# Mutating a nanobody at its interface with AcaC

The starting design was a 122-residue nanobody set against the bacterial protein AcaC, with CDR1 and CDR2 over one target loop and CDR3 extending across the neighboring surface.

Target sequence: MIIIQDYINALKKGKIFGSKCNKCGSVTIPPHPVCPDCGNFEMDLFEIKSEGEVKSFTIIYIPPEQFKEESPYIVAIVSLNDGGGSILGRLLEVDPNNPENIKIGMKVKFEPLLKNDKIVVAFRPV

Starting nanobody: QVQLQESGGGLVQAGGSLRLSCAASGNISNIDAMGWYRQAPGKERELVAGISSFGNTAYADSVKGRFTISRDNAKNTVYLQMNSLKPEDTAVYYCAVPRLDRRVPPTLYYYWGQGTQVTVSS

A model of the two together, with the target as the first chain:
Amino acid sequence: MIIIQDYINALKKGKIFGSKCNKCGSVTIPPHPVCPDCGNFEMDLFEIKSEGEVKSFTIIYIPPEQFKEESPYIVAIVSLNDGGGSILGRLLEVDPNNPENIKIGMKVKFEPLLKNDKIVVAFRPV
Amino acid sequence: QVQLQESGGGLVQAGGSLRLSCAASGNISNIDAMGWYRQAPGKERELVAGISSFGNTAYADSVKGRFTISRDNAKNTVYLQMNSLKPEDTAVYYCAVPRLDRRVPPTLYYYWGQGTQVTVSS
């Protein structure tokens, strides 16, 4: 059983974990006891150390209240290189006002942000 | 916010049965699963059973074959049928909803009910 305290404890040691569904391969950060995509309860801890590639993106112009001062920003689905599946996160260091610079297949590196005392899943170009 | 209300606890003799109910209300969209946890005095809270929004179920080994979780989606209510009860099943039973906020970043948190006491006497 994956417990949120294990995730927090790993963060204190500079490690970030998600959960990976044993059935469909979906990766969730923080770890989730049930797969949000297929409902399977067999979830394994998966350490995120990986580079990956952008598979799709969108630009958020009207964000949730907690992020209103950060708009516009880019959200991307990233395919992780070492068999880690795909994950949704923020794409950093690319100007959302110049979307031509966002390329499907561009290589990115996991680099989480500390924002408002929360860890934000994020990536930057390599 | 999600509110959870448990009912159905009580005192029962070993070998007996109880049925727990948990009604969910409030902002109940995007619930991935509902489940039951229990906590005996001096012990950590442990998973008993869960049911996903897709209908998959999971059970702790200690209750497999004796407990059955089910869901009535029209009533947003989850049931735990507890048969062949043993004194070691004595605990406060909590309904729980793990909630994954799918905004970026994805965030997991839990909503808990207030708990219902189950006491199994020898």

Numbering runs sequentially along each chain, without an antibody scheme. No experiment supports these structures or binding outcomes; all are predictions.

In CDR1, D32 hydrogen-bonded to target H32, and A33 lay against target V34 and F41. CDR2 covered target D37, C38, G39 and F41. In CDR3, P98 and L100 met target H32, while V104 and P105 reached target L88 and F67, respectively. Each design below was compared with its parent, the best design up to that point.

## 1. R102N

R102N left predicted binding essentially unchanged. The CDR3 arginine had only grazed target P36 and L88, so it may have had little to lose. The model could not place the asparagine variant reliably, and the parent was kept.

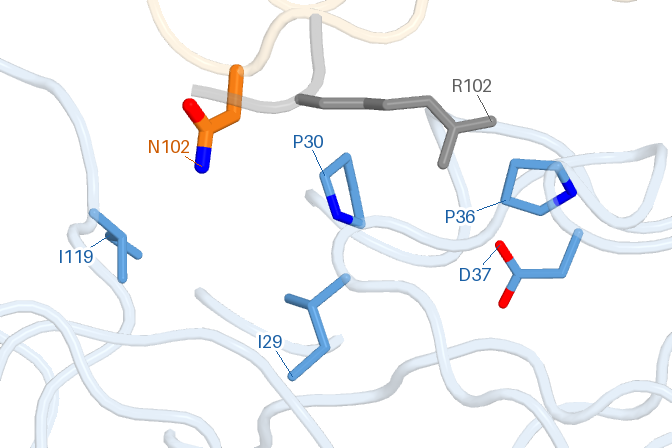
R102N overlaid on the parent's pose near target P36 and D37, with the old side chain gray, the new one orange and target residues blue. Each close-up shows one of several predicted models, with close polar atoms joined by dashes; a bond that most other predictions lack is treated as absent in the text.

## 2. F54T

With F54T in CDR2, predicted binding was reduced. The phenylalanine had covered target D37, C38 and G39, a stretch that a short, branched threonine would probably span poorly. The variant's placement was too uncertain to confirm this, and F54 stayed.

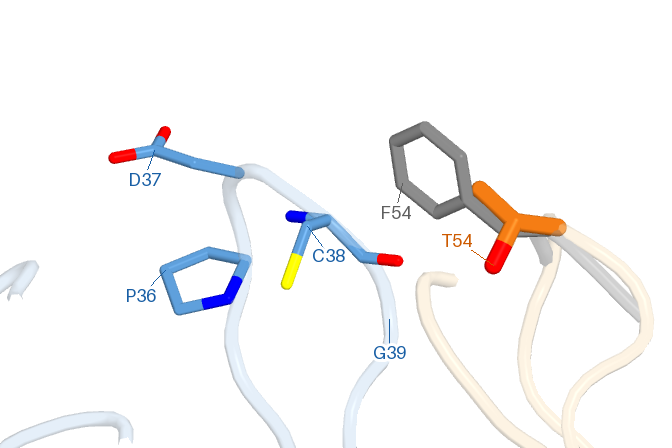
F54T overlaid on the parent's pose beside target D37, C38 and G39.

## 3. P98I

P98I came out ahead in the prediction and became the parent. The CDR3 proline had rested against target H32 and P33, whereas isoleucine only brushed them, so these contacts do not explain the gain. Replacing proline frees the backbone, which might have helped the loop settle.

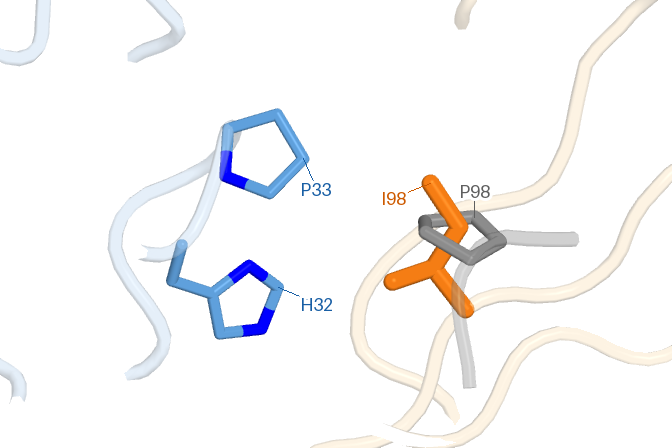
P98I beside target H32 and P33.

## 4. S52A, F54L and L100A

Together, S52A, F54L and L100A made the nanobody far less likely to bind, by the model, and were discarded. S52 lost the hydroxyl that had bonded to the backbone of target G39, F54 lost its ring, and L100 lost the bulk that had reached target T28 and H32. With no dependable pose, the blame could not be divided.

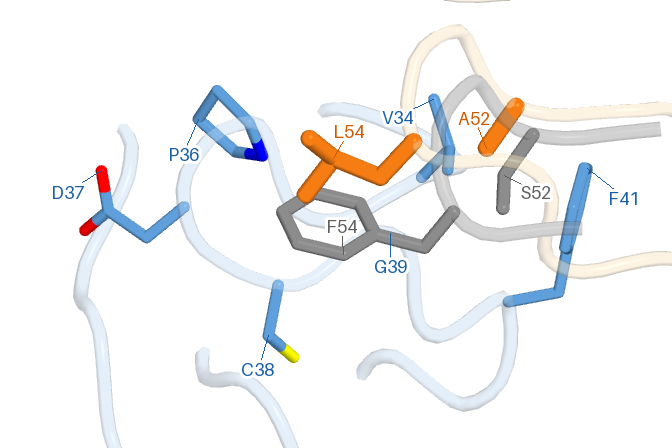
F54L and S52A near target D37, C38, G39 and F41.

## 5. A33G, F54L and L108F

The combination of A33G, F54L and L108F fell behind in the prediction and was dropped. Glycine removed the CDR1 methyl group that had touched target V34 and F41, leucine replaced the ring over target D37 to G39, and phenylalanine added bulk where L108 had met target H32. Any could have mattered, and the new contacts were unresolved.

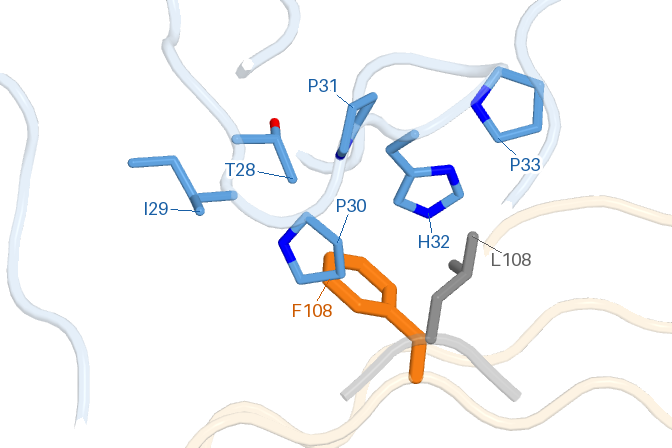
L108F overlaid on the parent's pose near target P30, H32 and P33.

## 6. T57V

Predicted binding held steady with T57V, and the parent remained. This CDR2 position skimmed target F41 both before and after, so exchanging a hydroxyl for a methyl apparently mattered little at the rim of the interface.

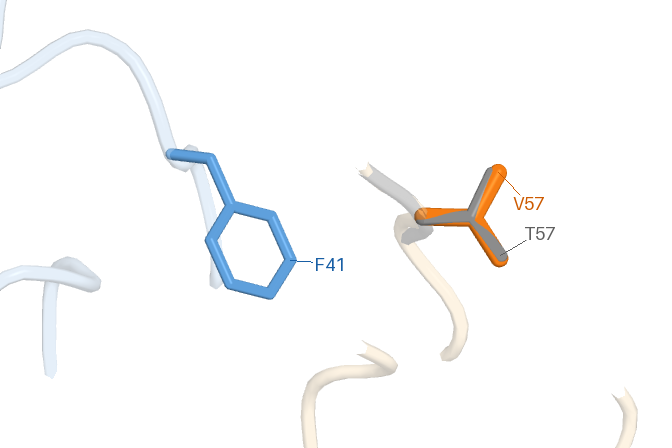
T57V near target F41, with the parent overlaid on the new pose.

## 7. D32F, R102I and P106F

D32F, R102I and P106F together sharply reduced predicted binding and were not kept. In this parent, D32 hydrogen-bonded to target H32, and R102 formed a salt bridge with target D37. Hydrophobic replacements can do neither. P106, which had lightly touched target I29 and P30, also became much bulkier. No trustworthy pose emerged to separate these effects.

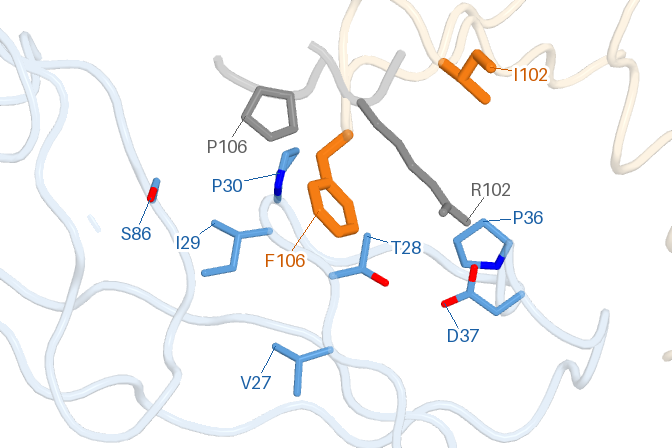
P106F and R102I overlaid on the parent's pose near target I29, P30, P36 and D37.

## 8. R102T

R102T improved predicted binding and was carried forward. Arginine's contact with target P36 and salt bridge to D37 disappeared, and threonine found no consistent partner.

The nanobody repositioned, however. Its V104 gained a backbone hydrogen bond to target Y73, P105 leaned against that tyrosine, and P106 bonded backbone to backbone with target V121, while D32 left target P36. The benefit plausibly came from this new seating. Shortening alone need not help, as asparagine had shown in the starting design.

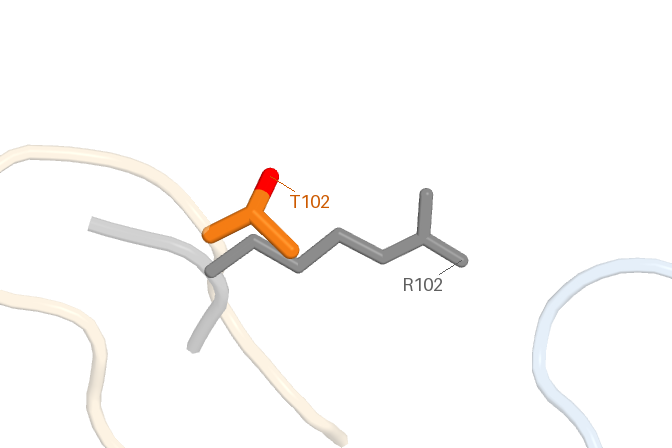
R102T, with the parent overlaid on the new pose and no target residue close enough to draw.

## 9. F54Y

F54Y ran level with the parent in the prediction and was not adopted. Tyrosine kept the contact with target D37, C38 and G39 and added a hydrogen bond to the D37 backbone. The ring seemed to be the useful part, perhaps because a new hydrogen bond must repay the cost of giving up one to water.

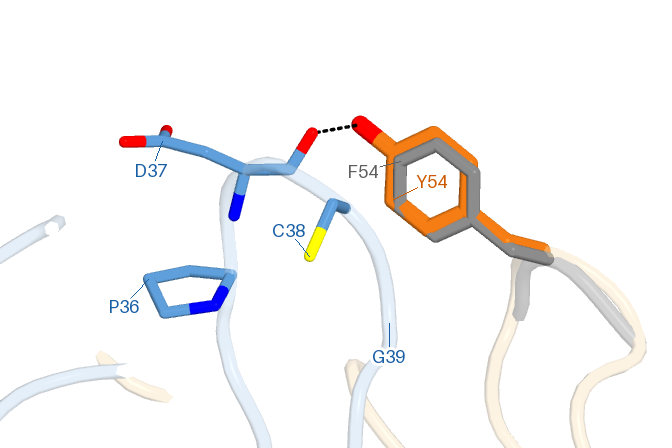
F54Y against target D37, C38 and G39.

## 10. L100V

Predicted binding dropped steeply with L100V, so leucine stayed. It had spanned target T28 and H32, whereas the shorter valine touched H32 and P36. The nanobody's D32 and I98 also lost hold of target H32, including D32's hydrogen bond. Leucine's reach therefore appeared to support a whole cluster of contacts around that histidine.

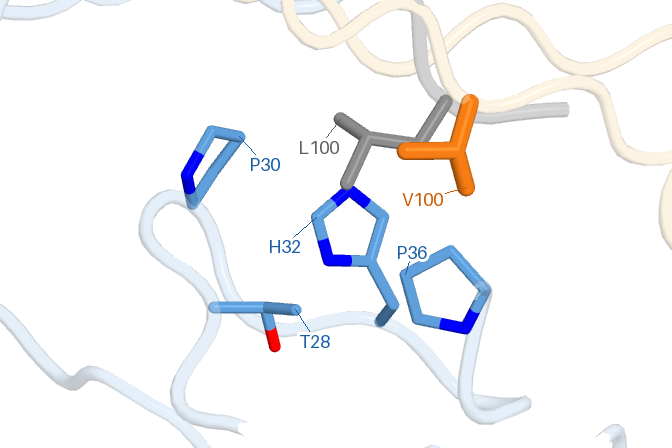
L100V among target T28, P30, H32 and P36.

## 11. P106I

By the model, P106I was less likely to bind, and proline was retained. Both residues contacted target L88 and V121 and made the backbone hydrogen bond with V121. The contacts leave the loss unexplained, though proline's rigidity may have helped hold this part of CDR3 in shape.

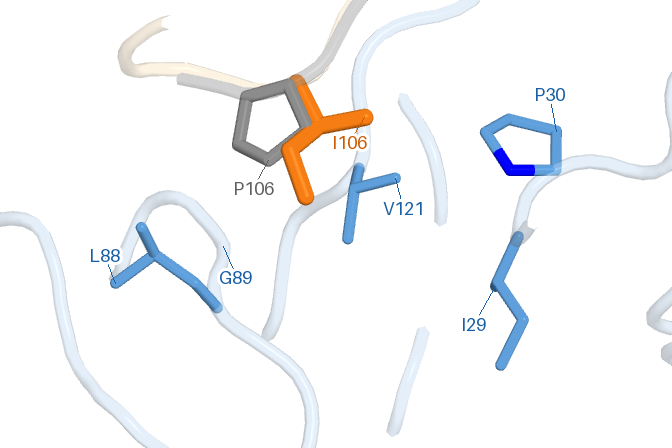
P106I near target L88 and V121.

## 12. Y109F

Y109F made no appreciable difference to predicted binding, and the parent stood. Either ring lay against target Q66 and K118, and the nanobody's D101 picked up a hydrogen bond to Q66. The tyrosine hydroxyl seemed dispensable in this setting.

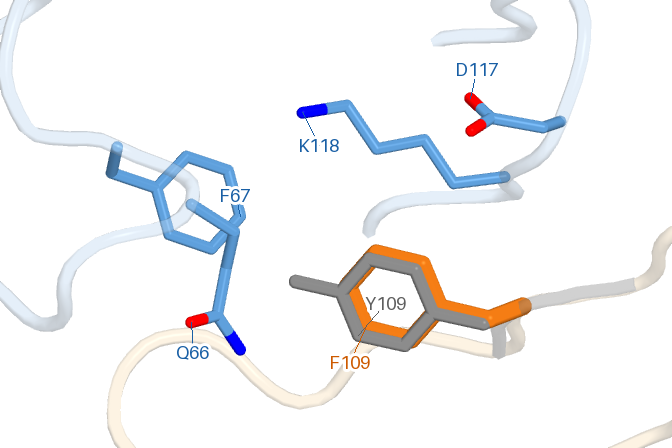
Y109F beside target Q66 and K118.

## 13. N56I, T102R and V104G

Carrying N56I, T102R and V104G, this design came out ahead in the prediction and became the parent. In CDR2, isoleucine lay along target G39 and N40, where asparagine had met G39 and F41. The restored R102 again touched target P36 and formed a salt bridge with D37.

Glycine gave up V104's contacts with target I60, V75 and Y73 and only grazed L88. Neighboring P105 moved from target F67, Y73 and V120 onto V75, L88 and G89. A flexible glycine may have permitted that move, but none of these mutations was tested alone on this parent.

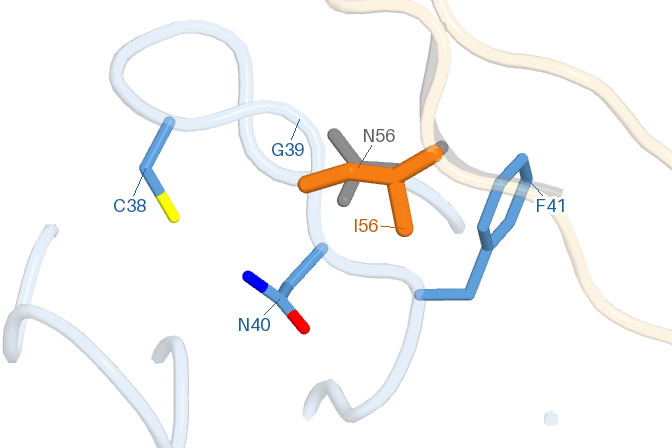
N56I beside target G39, N40 and F41.

## 14. R99E, L108F and Y110F

R99E, L108F and Y110F put the design far behind in the prediction and were discarded. Position 99 stayed marginal to target H32 despite its reversed charge. F108 still met target I4 and H32 but lost leucine's contact and backbone hydrogen bond with I119. F110 touched target M1, abandoning I4, K118, I119 and the backbone bond to D117.

Losing this backbone pairing was a plausible cause, although no single mutation could be blamed.

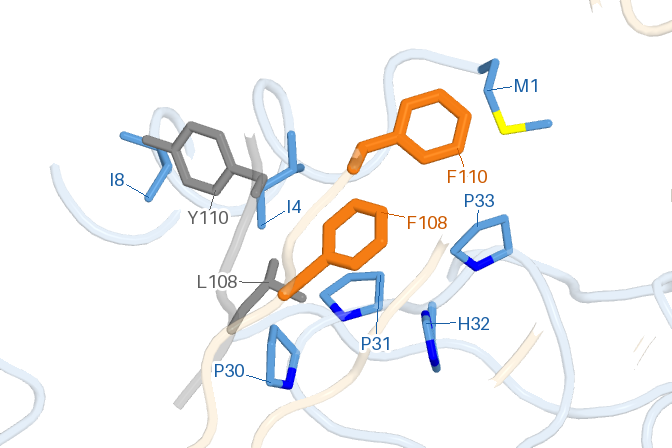
L108F and Y110F near target M1, I4, H32 and P33.

## 15. G104L

G104L greatly reduced predicted binding, and glycine stayed. Leucine reached target V75, but the nanobody shifted and its P105 lost V75 and G89. Relief of a like-charge approach between framework E44 and target D6 did not compensate. Valine had been accommodated in earlier arrangements, but this one seemed to leave little room for leucine.

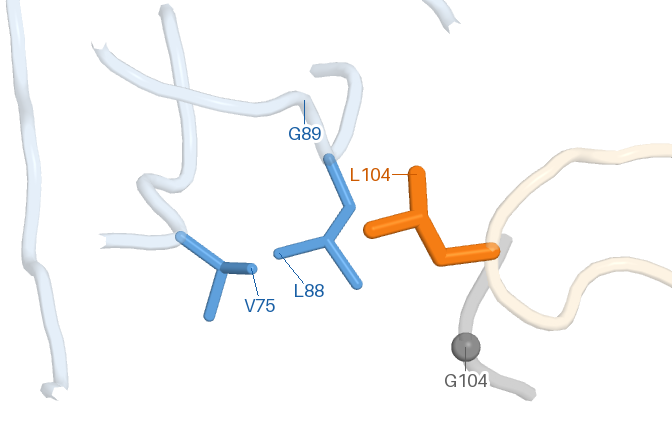
G104L near target V75, L88 and G89, with the parent overlaid on the new pose.

## 16. T107V

With T107V, the nanobody was less likely to bind, by the model, and threonine was kept. Valine preserved the contacts with target K118 and V120 and added F67, so the contacts offer no clear reason. Since the two side chains are similar in shape, threonine's polarity may have suited the site better.

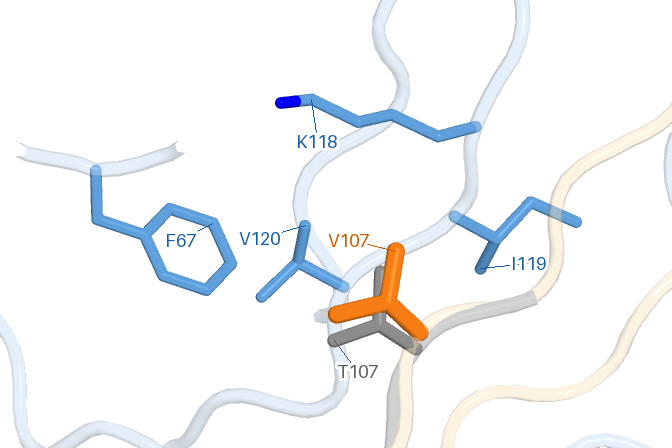
T107V among target F67, K118 and V120.

## What AcaC wants from a binder

Design 13 was the best overall, differing from the start by N56I, P98I and V104G. Its predicted binding was much improved, and its modelled interface carried moderate confidence.

Final nanobody: QVQLQESGGGLVQAGGSLRLSCAASGNISNIDAMGWYRQAPGKERELVAGISSFGITAYADSVKGRFTISRDNAKNTVYLQMNSLKPEDTAVYYCAVIRLDRRGPPTLYYYWGQGTQVTVSS

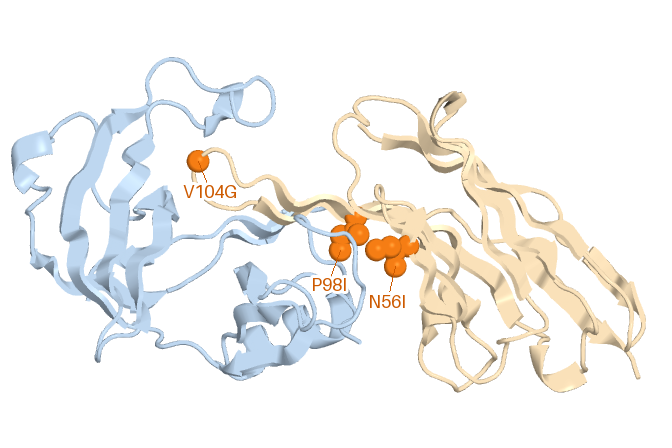
The final complex, with AcaC pale blue, the nanobody pale orange and side chains that differ from the start as orange spheres.

Around target H32, the predictions favor leucine at nanobody position 100 and isoleucine at 98, alongside a hydrogen bond from D32. Over target D37 to G39, they favor an aromatic ring at 54, with S52 bonding to the backbone nearby. Isoleucine at 56 fitted here but was tested only in combination. Arginine at 102 can pair with target D37, though its value depended on context.

Further along CDR3, the favored arrangement has glycine at 104, proline at 105 against target V75 and L88, proline at 106 and threonine at 107. The backbones of P106, L108 and Y110 pair with target V121, I119 and D117, respectively. Positions 57 and 109 tolerated conservative swaps.

The predictions argue against shortening the side chain at 54 or 100, putting leucine at 104, or disturbing that backbone pairing. They also caution against adding hydrophobic bulk for its own sake, since extra contact did not reliably improve modelled binding.